The target was a GntR family transcriptional regulator from Thermotogaceae, with this sequence: MLDRNSPIPLYVQLRELIKEKILKGEWKEGEKIPGEYDLMEQYQVSRATVREAIEGLIKEGLLVRKHGYGTFVRKLRPSLGFEPLISLSYALETFGMVSHNVVLECGFISPNQELLKQAKWKDLEKVYFVKRLRFVDDIPIAVESSYFLPEIGQLLYHRNLQGSIAKILIEEVQLEVKKVEQVLLPRLATDEERKLMNLPTTTQVIEMQRWIYAEGFNKVVYYLNLSMRDDLSQLKR

The starting design was a 74-residue minibinder: SKAFRLFAENAKEALEQLKEALKEGNPSLEFVLFLFLGAVYDSLVEDGDEDDEEDKKIFEEIEEFMEEYKEEFF

Folding the sequences together gives this model.
């Protein structure tokens, strides 16, 4: 199969061979391909050759690496997406309400111990943080603080974060959600929340916390803390 | 599928939380849980296996709750 006498580098030959297998359907969408050492043995090439071929196919959008689980053929369409489970915008739109968002702050941060505990993380040195103000019909309805593993943040920080972040995670990152944990807590709004959402003093909010787990990760990939005004049903009046 | 089961599990949890919120009389939690349940229901109906008896039960239970409480929230 590989021609060692060709002027074409072995990693290019291997990349095209793997690409042909994918396009012929020998490996289906979402299927795990053989590991690096299996490919080294099968094609009698170095680890560097295999890695370079695989990285090329990842850059072309044909493969995706899932940390700790291997390399997979990228799905052209995600299966049943998890957007309804995690997206307030999706839920509101289901009931005919149109929302938009303003990014207040975003960037990589060093999490303190309180955040690590809240997000169920033990020892992360960096997370990607996004803070947004969410609106329905120009009314501010929620303050959203989202925290992502740095690997996920690297895929987000160059993108437009005013739209659905969940949609980016589903369609571009192809995150396969494994589990969602959720807690809802009524509490008094903070001074910042009252200012941002134009709330009267002593106004309550609903605090929603979500922990998102995904295939290929052994820890929470996305921790969401969203504070939502408690009078949403009255917005249609 | 795996995603369908995840949706079904979360729909069951949301329905149980909604029942508890209704019992306690917590209108804000009721509305938030109803929004979530509605969004999940739309996804389940589109992708559900109509031959699966457990799926039928989940759909019927959610549909009953949505029919009963839709006008209360909207």
């Amino acid at each position: 199969m590989l021609d060692r006498n060709s002027p074409i580098p072995l990693y290019v030959q291997l990349r095209e061979l793997i690409k042909e297998k994918i396009l012929k359907g020998e490996w289906k969408e979402g299927e795990k391909i053989p590991g690096e050492y299996d490919l080294m043995e099968q094609y009698q090439v170095s680890r560097a050759t295999v890695r370079e071929a695989i990285e090329g196919l990842i850059k072309e959008g044909l493969l995706v690496r899932k940390h700790g689980y291997g390399t997979f053929v990228r799905k052209l369409r995600p299966s049943l997406g998890f957007e309804p489970l995690i997206s307030l915008s999706y839920a509101l739109e289901t009931f005919g309400m149109v929302s938009h968002n303003v990014v207040l702050e975003c960037g990589f941060i060093s999490p303190n111990q309180e955040l690590l505990k809240q997000a169920k993380w033990k020892d992360l040195e960096k997370v990607y943080f996004v803070k947004r103000l969410r609106f329905v019909d120009d009314i501010p309805i929620a303050v959203e603080s989202s925290y992502f593993l740095p690997e996920i943040g690297q895929l987000l920080y160059h993108r437009n974060l005013q739209g659905s972040i969940a949609k980016i995670l589903i369609e571009e990152v192809q995150l396969e959600v494994k589990k969602v944990e959720q807690v809802l807590l009524p509490r008094l709004a903070t001074d910042e929340e009252r200012k941002l959402m134009n709330l009267p003093t002593t106004t309550q909010v609903i605090e929603m916390q979500r922990w998102i787990y995904a295939e290929g990760f052994n820890k929470v990939v996305y921790y969401l803390n969203l504070s939502m005004r408690d009078d949403l049903s009255q917005l249609k009046r | 599928s795996k995603a369908f089961r995840l949706f079904a599990e979360n729909a069951k949890e949301a329905l149980e939380q909604l029942k508890e919120a209704l019992k306690e009389g917590n209108p804000s939690l009721e509305f938030v849980l109803f929004l979530f349940l509605g969004a999940v229901y739309d996804s389940l109906v589109e992708d559900g296996d109509e031959d699966d008896e457990e799926d039928k039960k989940i759909f019927e239970e959610i549909e009953e709750f949505m029919e009963e409480y839709k006008e209360e929230f909207f």

All structures and binding outcomes described here were computed predictions rather than measurements.

We began with F36Q and F74L. The binder's Phe36, in helix 2, lay against the target's Leu85 and Arg210, while its terminal Phe74 touched Phe95 and Lys236. When evaluated, the pair helped predicted binding and became part of the parent sequence. Gln36 formed a hydrogen bond to target Gln182, and Leu74 kept only Phe95. Pairing the amides plausibly helped, though neither mutation was tested alone.

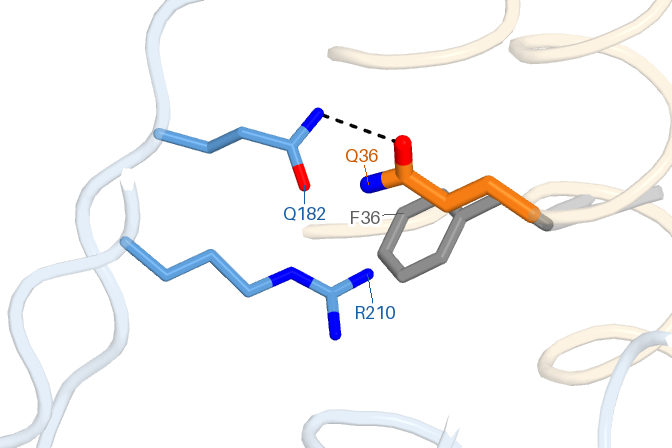
F36Q near target Gln182 and Arg210, with the old binder overlaid on the new pose (old side chain gray, new orange, target residues blue). Dashes in these pictures mark polar contacts in a single prediction; a bond that most other predictions lack is treated as absent in the text.

Step two tried F4L and D42W. Phe4, in the binder's strand, had no steady partner, and Asp42 in helix 2 grazed target Lys75, Tyr90 and Thr94. With both mutations in place, the binder matched the parent sequence in predicted binding, so neither was kept. Leu4 reached target Phe82 and Trp42 rested on Lys75 and Thr94, but the strand lost contact with Leu85, perhaps cancelling those gains.

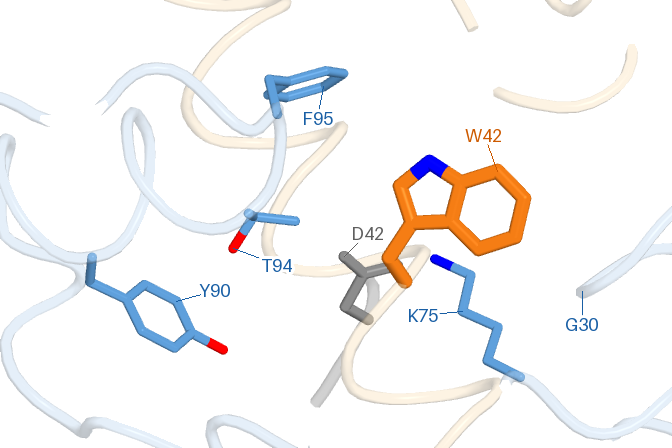
D42W with target Lys75, Tyr90, Thr94 and Phe95.

Step three combined A11P, where Ala11 in helix 1 had no lasting target contact, with L74Y, where Leu74 touched target Phe95. Placed in the parent sequence, they shifted predicted binding very favorably, and both were carried forward. Pro11 met target Gly81 and Phe82, while Tyr74 stayed against Phe95 and hydrogen-bonded to its backbone. The binder also moved, pairing its Phe4 backbone with target Leu184. That strand pairing may explain much of the gain, perhaps aided by proline's rigidity.

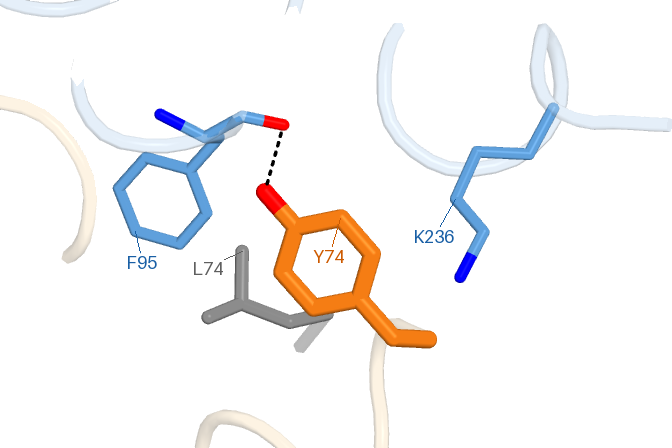
L74Y beside target Phe95 and Lys236.

Step four brought F4S and L29Y. Phe4 now leaned on target Leu184, and Leu29 in helix 2 sat against Leu184, Pro186 and Ile206. Following these mutations, the binder was predicted to bind far less tightly than the parent sequence. It had no reliable pose, so any reason is inferred from the old contacts: serine would remove nonpolar surface, and tyrosine might crowd the patch.

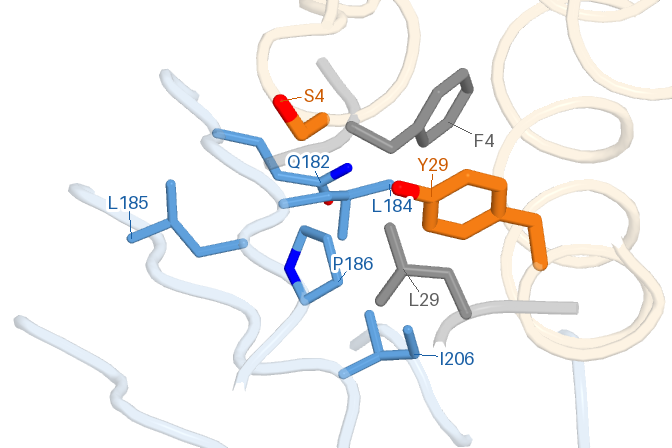
F4S and L29Y with target Gln182, Leu184, Leu185, Pro186 and Ile206.

In step five, L6R changed a strand residue that touched target Gln182 and paired with its backbone, while F73Y changed a helix 3 residue touching target Ser233. Here, predicted binding suffered badly. No trustworthy placement emerged. Arginine's charge may have been hard to accommodate beside the paired strands, though the added hydroxyl at position 73 could also have contributed.

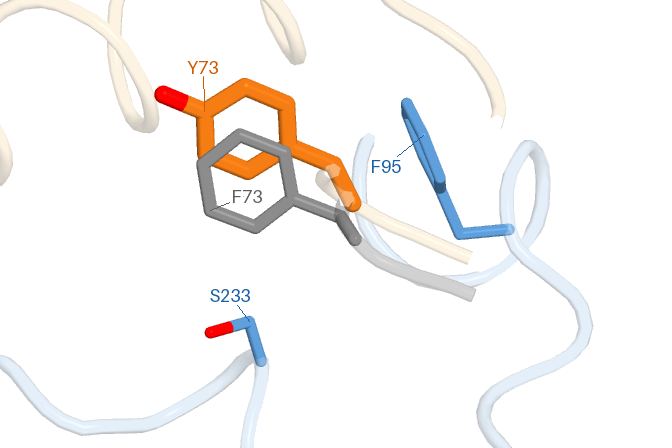
F73Y near target Phe95 and Ser233, overlaid on the parent's pose.

Step six joined L6R to L29E and D42S. Leu6 adjoined target Gln182, Leu29 covered the patch around Ile206, and Asp42 only brushed Thr94. On evaluation, this set greatly hurt predicted binding, leaving the pose uncertain. Replacing interface leucines with charged residues was the likeliest cause, since charges are costly to shield from water.

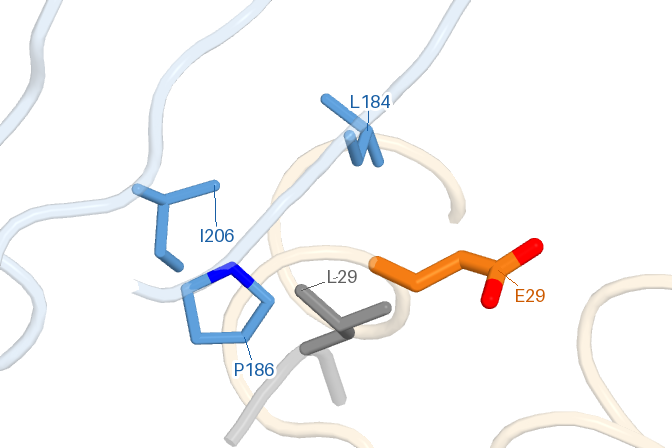
L29E near target Leu184, Pro186 and Ile206, overlaid on the parent's pose.

Step seven put L29W and A39Y into helix 2. Leu29 occupied that same patch, and Ala39 nestled against target Pro84, Tyr90 and Ala91. With these in place, the binder fell far short of the parent sequence in predicted binding. It found no convincing position, perhaps because one or both sites lacked room for an aromatic ring.

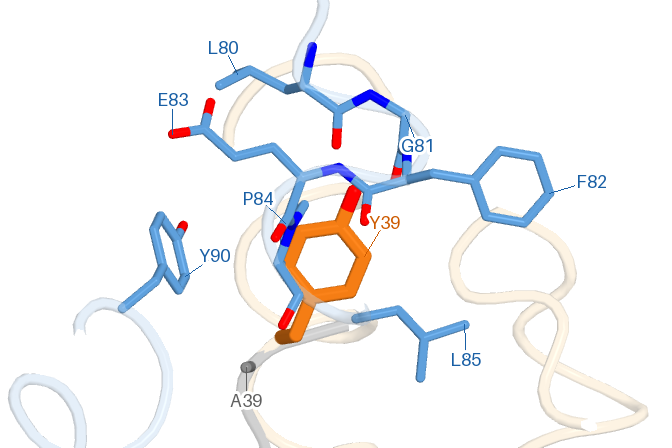
A39Y near target Leu80 through Leu85 and Tyr90, overlaid on the parent's pose.

Step eight made K2L, E9R and P11V, on either side of the binder's strand. Lys2 skimmed target Leu184 and Pro186, Glu9 touched Lys179, and Pro11 lay on Gly81 and Phe82. Introduced into the parent sequence, they shifted predicted binding sharply for the worse. No dependable complex remained to inspect, but arginine might repel Lys179, and valine would lack proline's backbone constraint.

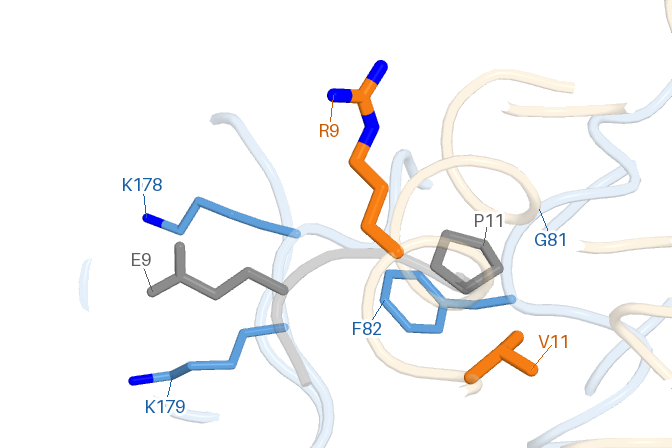
E9R and P11V near target Gly81, Phe82, Lys178 and Lys179, overlaid on the parent's pose.

Step nine tried P11N, V32F and F73E. Pro11 contacted target Gly81 and Phe82, Val32 in helix 2 met Leu184, Ile206 and Met228, and Phe73 touched Ser233. After these mutations, the binder was expected to bind much more weakly, and its placement was unresolved. Phenylalanine may have overfilled the valine's space, though losing either the proline or the ring at position 73 could also account for it.

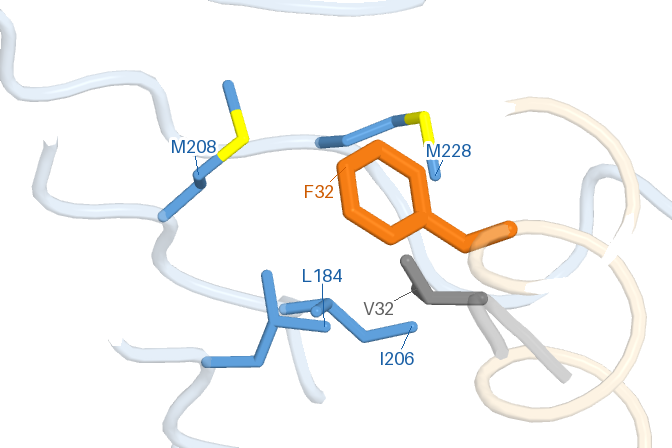
V32F among target Leu184, Ile206, Met208 and Met228.

Step ten combined F7Y, D42K and Y74F. The strand's Phe7 lay on target Glu181, Asp42 grazed Thr94, and Tyr74 touched Phe95 and bonded to its backbone. For this set, predicted binding improved, and all three entered the parent sequence. Tyr7 kept Glu181 and added a hydrogen bond to target Lys179, Lys42 settled against Thr94, and Phe74 traded its hydrogen bond for contact with Lys236. The binder's Gln36 also bonded to the backbone of target Leu85. The tyrosine hydroxyl plausibly suited its charged surroundings, but its contribution was not isolated.

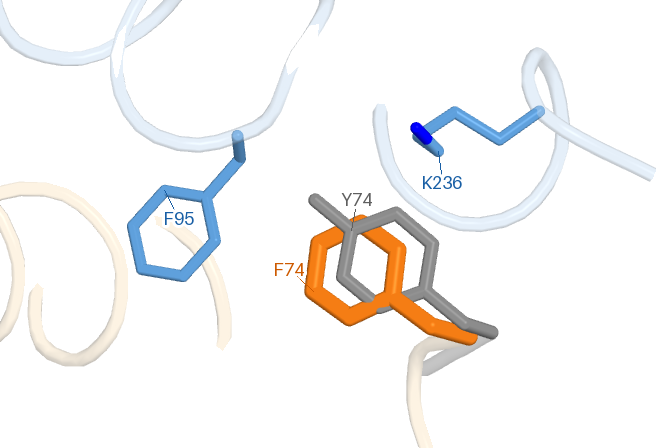
Y74F beside target Phe95 and Lys236.

Step eleven tested S43R and F74W. Ser43 in helix 2 touched target Pro84, and Phe74 lay against Phe95 and Lys236. So mutated, the binder was predicted to perform about as well as the parent sequence, which was retained. Arg43 additionally reached target Leu80, Gly81 and Tyr90, and Trp74 kept the same partners, while Gln36 let go of Leu85. Both positions apparently had room for bulk, without a net benefit.

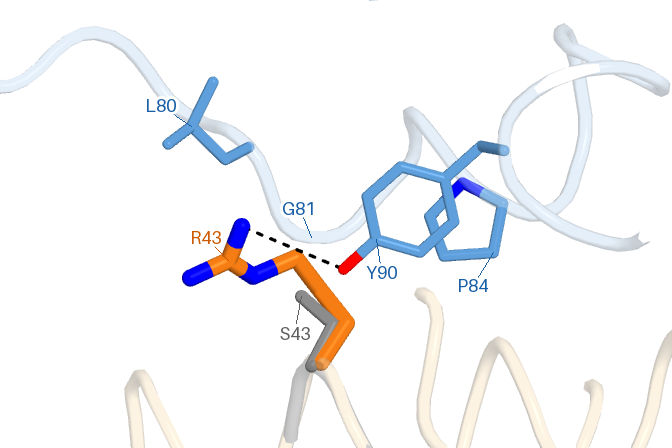
S43R with target Leu80, Gly81, Pro84 and Tyr90.

Step twelve paired E9W, at the loop residue touching target Lys179, with L35K, at a helix 2 leucine resting on target Phe95. In the parent sequence, they moved predicted binding steeply downward, with no credible pose. Lysine was probably a poor substitute against that hydrophobic ring, and tryptophan would remove a negative charge beside Lys179.

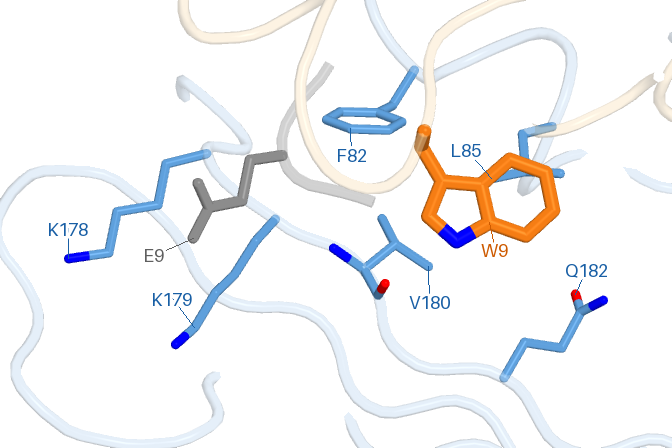
E9W near target Phe82, Lys178, Lys179 and Val180, overlaid on the parent's pose.

Step thirteen made Q36L and G38A in helix 2. Gln36 hydrogen-bonded to target Gln182 and the Leu85 backbone, while Gly38 lightly touched Thr94 and Phe95. Following these mutations, modelled binding was far weaker. The binder shifted, and neither new residue held a steady target contact. Leucine's side chain cannot make glutamine's hydrogen bonds, a likely cost, although the added methyl at position 38 might also have displaced the helix.

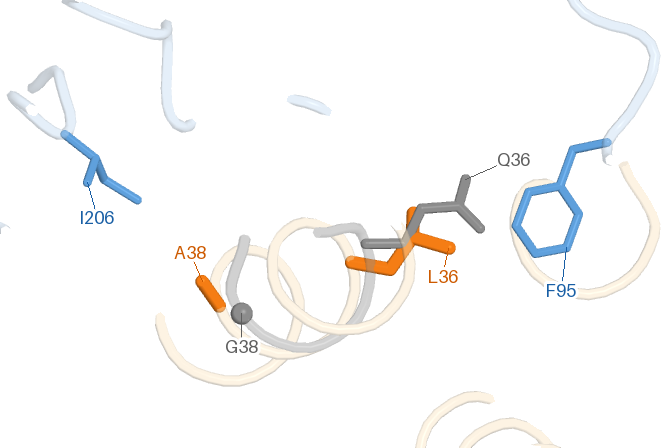
Q36L and G38A with target Phe95 and Ile206, the old binder overlaid on the new pose.

Step fourteen shortened two helix 2 side chains through V40A and E46D. Val40 pressed on target Leu85, and Glu46 just reached Tyr90. With this pair, predicted binding suffered severely, and no pose could be trusted. Lost packing on Leu85 was a reasonable suspect, but these modest contacts did not explain so large a drop.

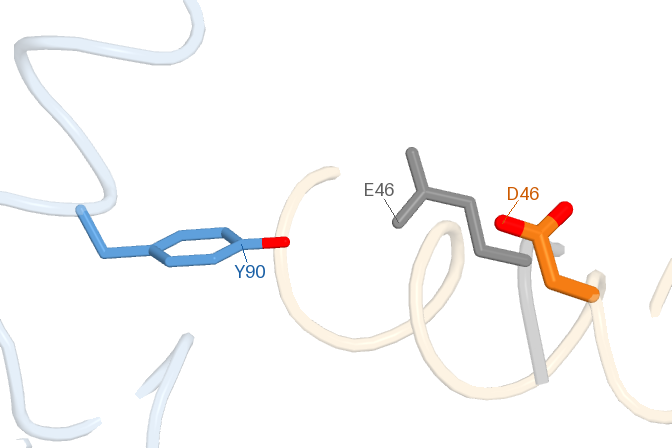
E46D near target Tyr90, overlaid on the parent's pose.

Step fifteen tried L6I and E9Q. Leu6 touched target Leu85 and paired with the Gln182 backbone, and Glu9 lay beside Lys179. When assessed, the pair hurt predicted binding. Ile6 kept the backbone bond but leaned on Gln182 instead of Leu85, and Gln9 still touched Lys179. The binder's Phe4 also lost its packing on target Leu184. Isoleucine's different branching may have disturbed the strand, or the neutral glutamine may have attracted Lys179 less.

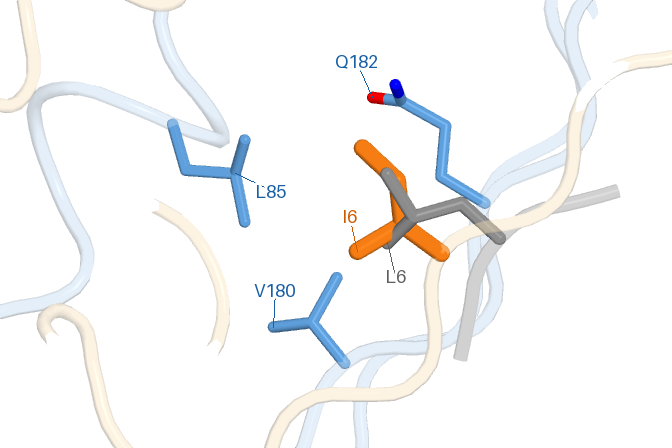
L6I with target Leu85, Val180 and Gln182.

Step sixteen changed neighbors in helix 2, with G38Q and A39F. Gly38 skirted target Thr94 and Phe95, and Ala39 faced Pro84, Tyr90 and Ala91. Carrying both mutations, the binder was predicted to underperform the parent sequence by a wide margin, and could not be placed reliably. As with A39Y, crowding seemed likely, although each aromatic at position 39 came with another mutation.

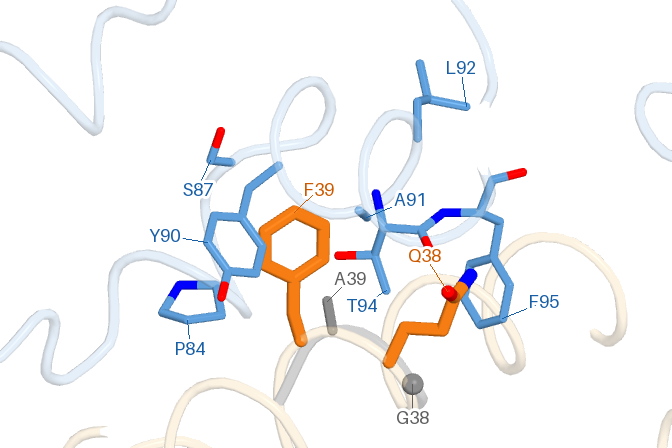
A39F and G38Q near target Pro84, Tyr90, Ala91, Thr94 and Phe95, overlaid on the parent's pose.

Step seventeen combined K2F, L6N and A8W. Lys2 grazed target Leu184 and Pro186, while Leu6 and Ala8 touched Leu85 and Phe82 and paired with the backbones of Gln182 and Val180, respectively. Added to the parent sequence, the mutations shifted predicted binding unfavorably. Both backbone bonds survived, Asn6 added a hydrogen bond to Gln182, Trp8 reached Leu85, Val180 and Gln182, and Phe2 stayed peripheral. However, the binder's Pro11 lost Phe82 and its Gln36 lost Leu85, suggesting that the new contacts displaced better packing.

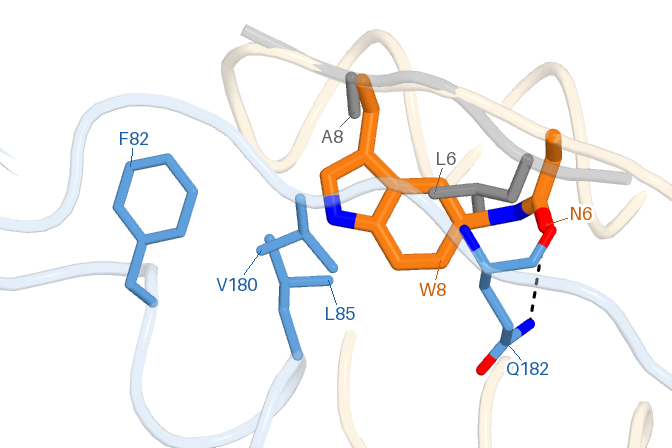
A8W and L6N with target Phe82, Leu85, Val180 and Gln182.

Step eighteen tested L18F and L33I. Leu18 in helix 1 brushed target Leu85, and Leu33 in helix 2 rested on Leu184. Following these mutations, the binder was expected to bind about as tightly as the parent sequence, which stayed unchanged. Phe18 engaged Leu85 more fully while Ile33 drew back from Leu184, so the effects may have balanced. Gln36 again lost its bond to target Leu85, suggesting that this bond was dispensable.

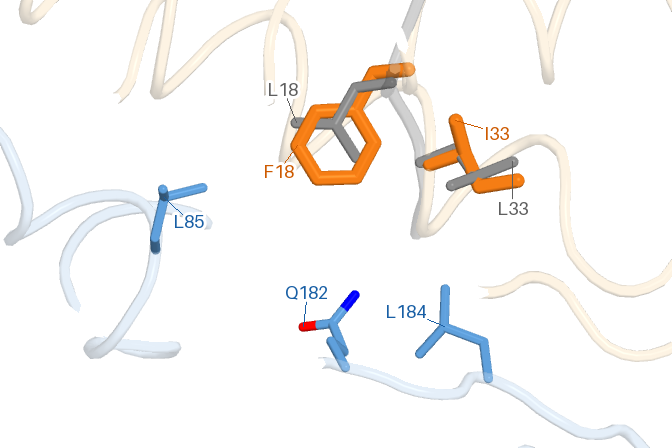
L18F and L33I with target Leu85, Gln182 and Leu184.

The best design overall came from step ten and was predicted to bind far better than the start. It carried F7Y, A11P, F36Q and D42K, with position 74 back at phenylalanine: SKAFRLYAENPKEALEQLKEALKEGNPSLEFVLFLQLGAVYKSLVEDGDEDDEEDKKIFEEIEEFMEEYKEEFF

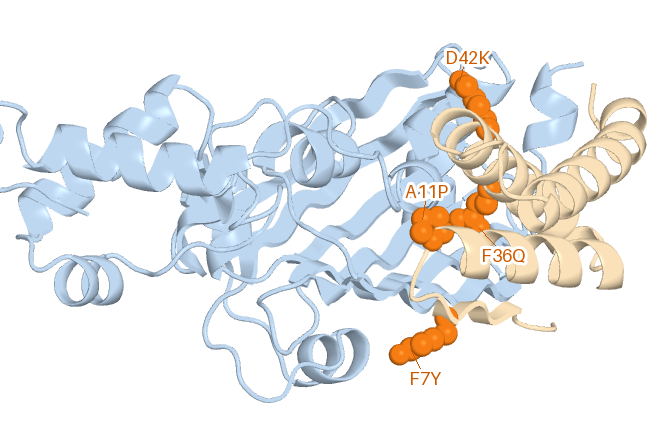
The final complex, with the target pale blue, the binder pale orange and side chains that differ from the start as orange spheres.

Taken together, the predictions favored a binder strand whose positions 4, 6 and 8 paired with the backbones of target Leu184, Gln182 and Val180. Its preferred side chains were Phe4 on Leu184, Leu6 on Leu85, a small Ala8, and Tyr7 and Glu9 beside Lys179, followed by Pro11 against Gly81 and Phe82.

Along binder helix 2, they favored moderately sized hydrophobic residues: Leu29 and Val32 around target Leu184, Leu35 on Phe95 and Val40 on Leu85. Among these belonged a polar Gln36 facing target Gln182, and very small residues at 38 and 39. Binder positions 42, 43 and 74 were more accommodating, with 74 always offering a bulky side chain to Phe95.

Because mutations always came in groups, each preference remained an inference. Still, the predictions disfavored variants that put charges at binder positions 6, 29 or 35, placed aromatic rings at 29, 32 or 39, shrank Phe4 or Val40 to a tiny residue, or gave up Pro11 or Gln36.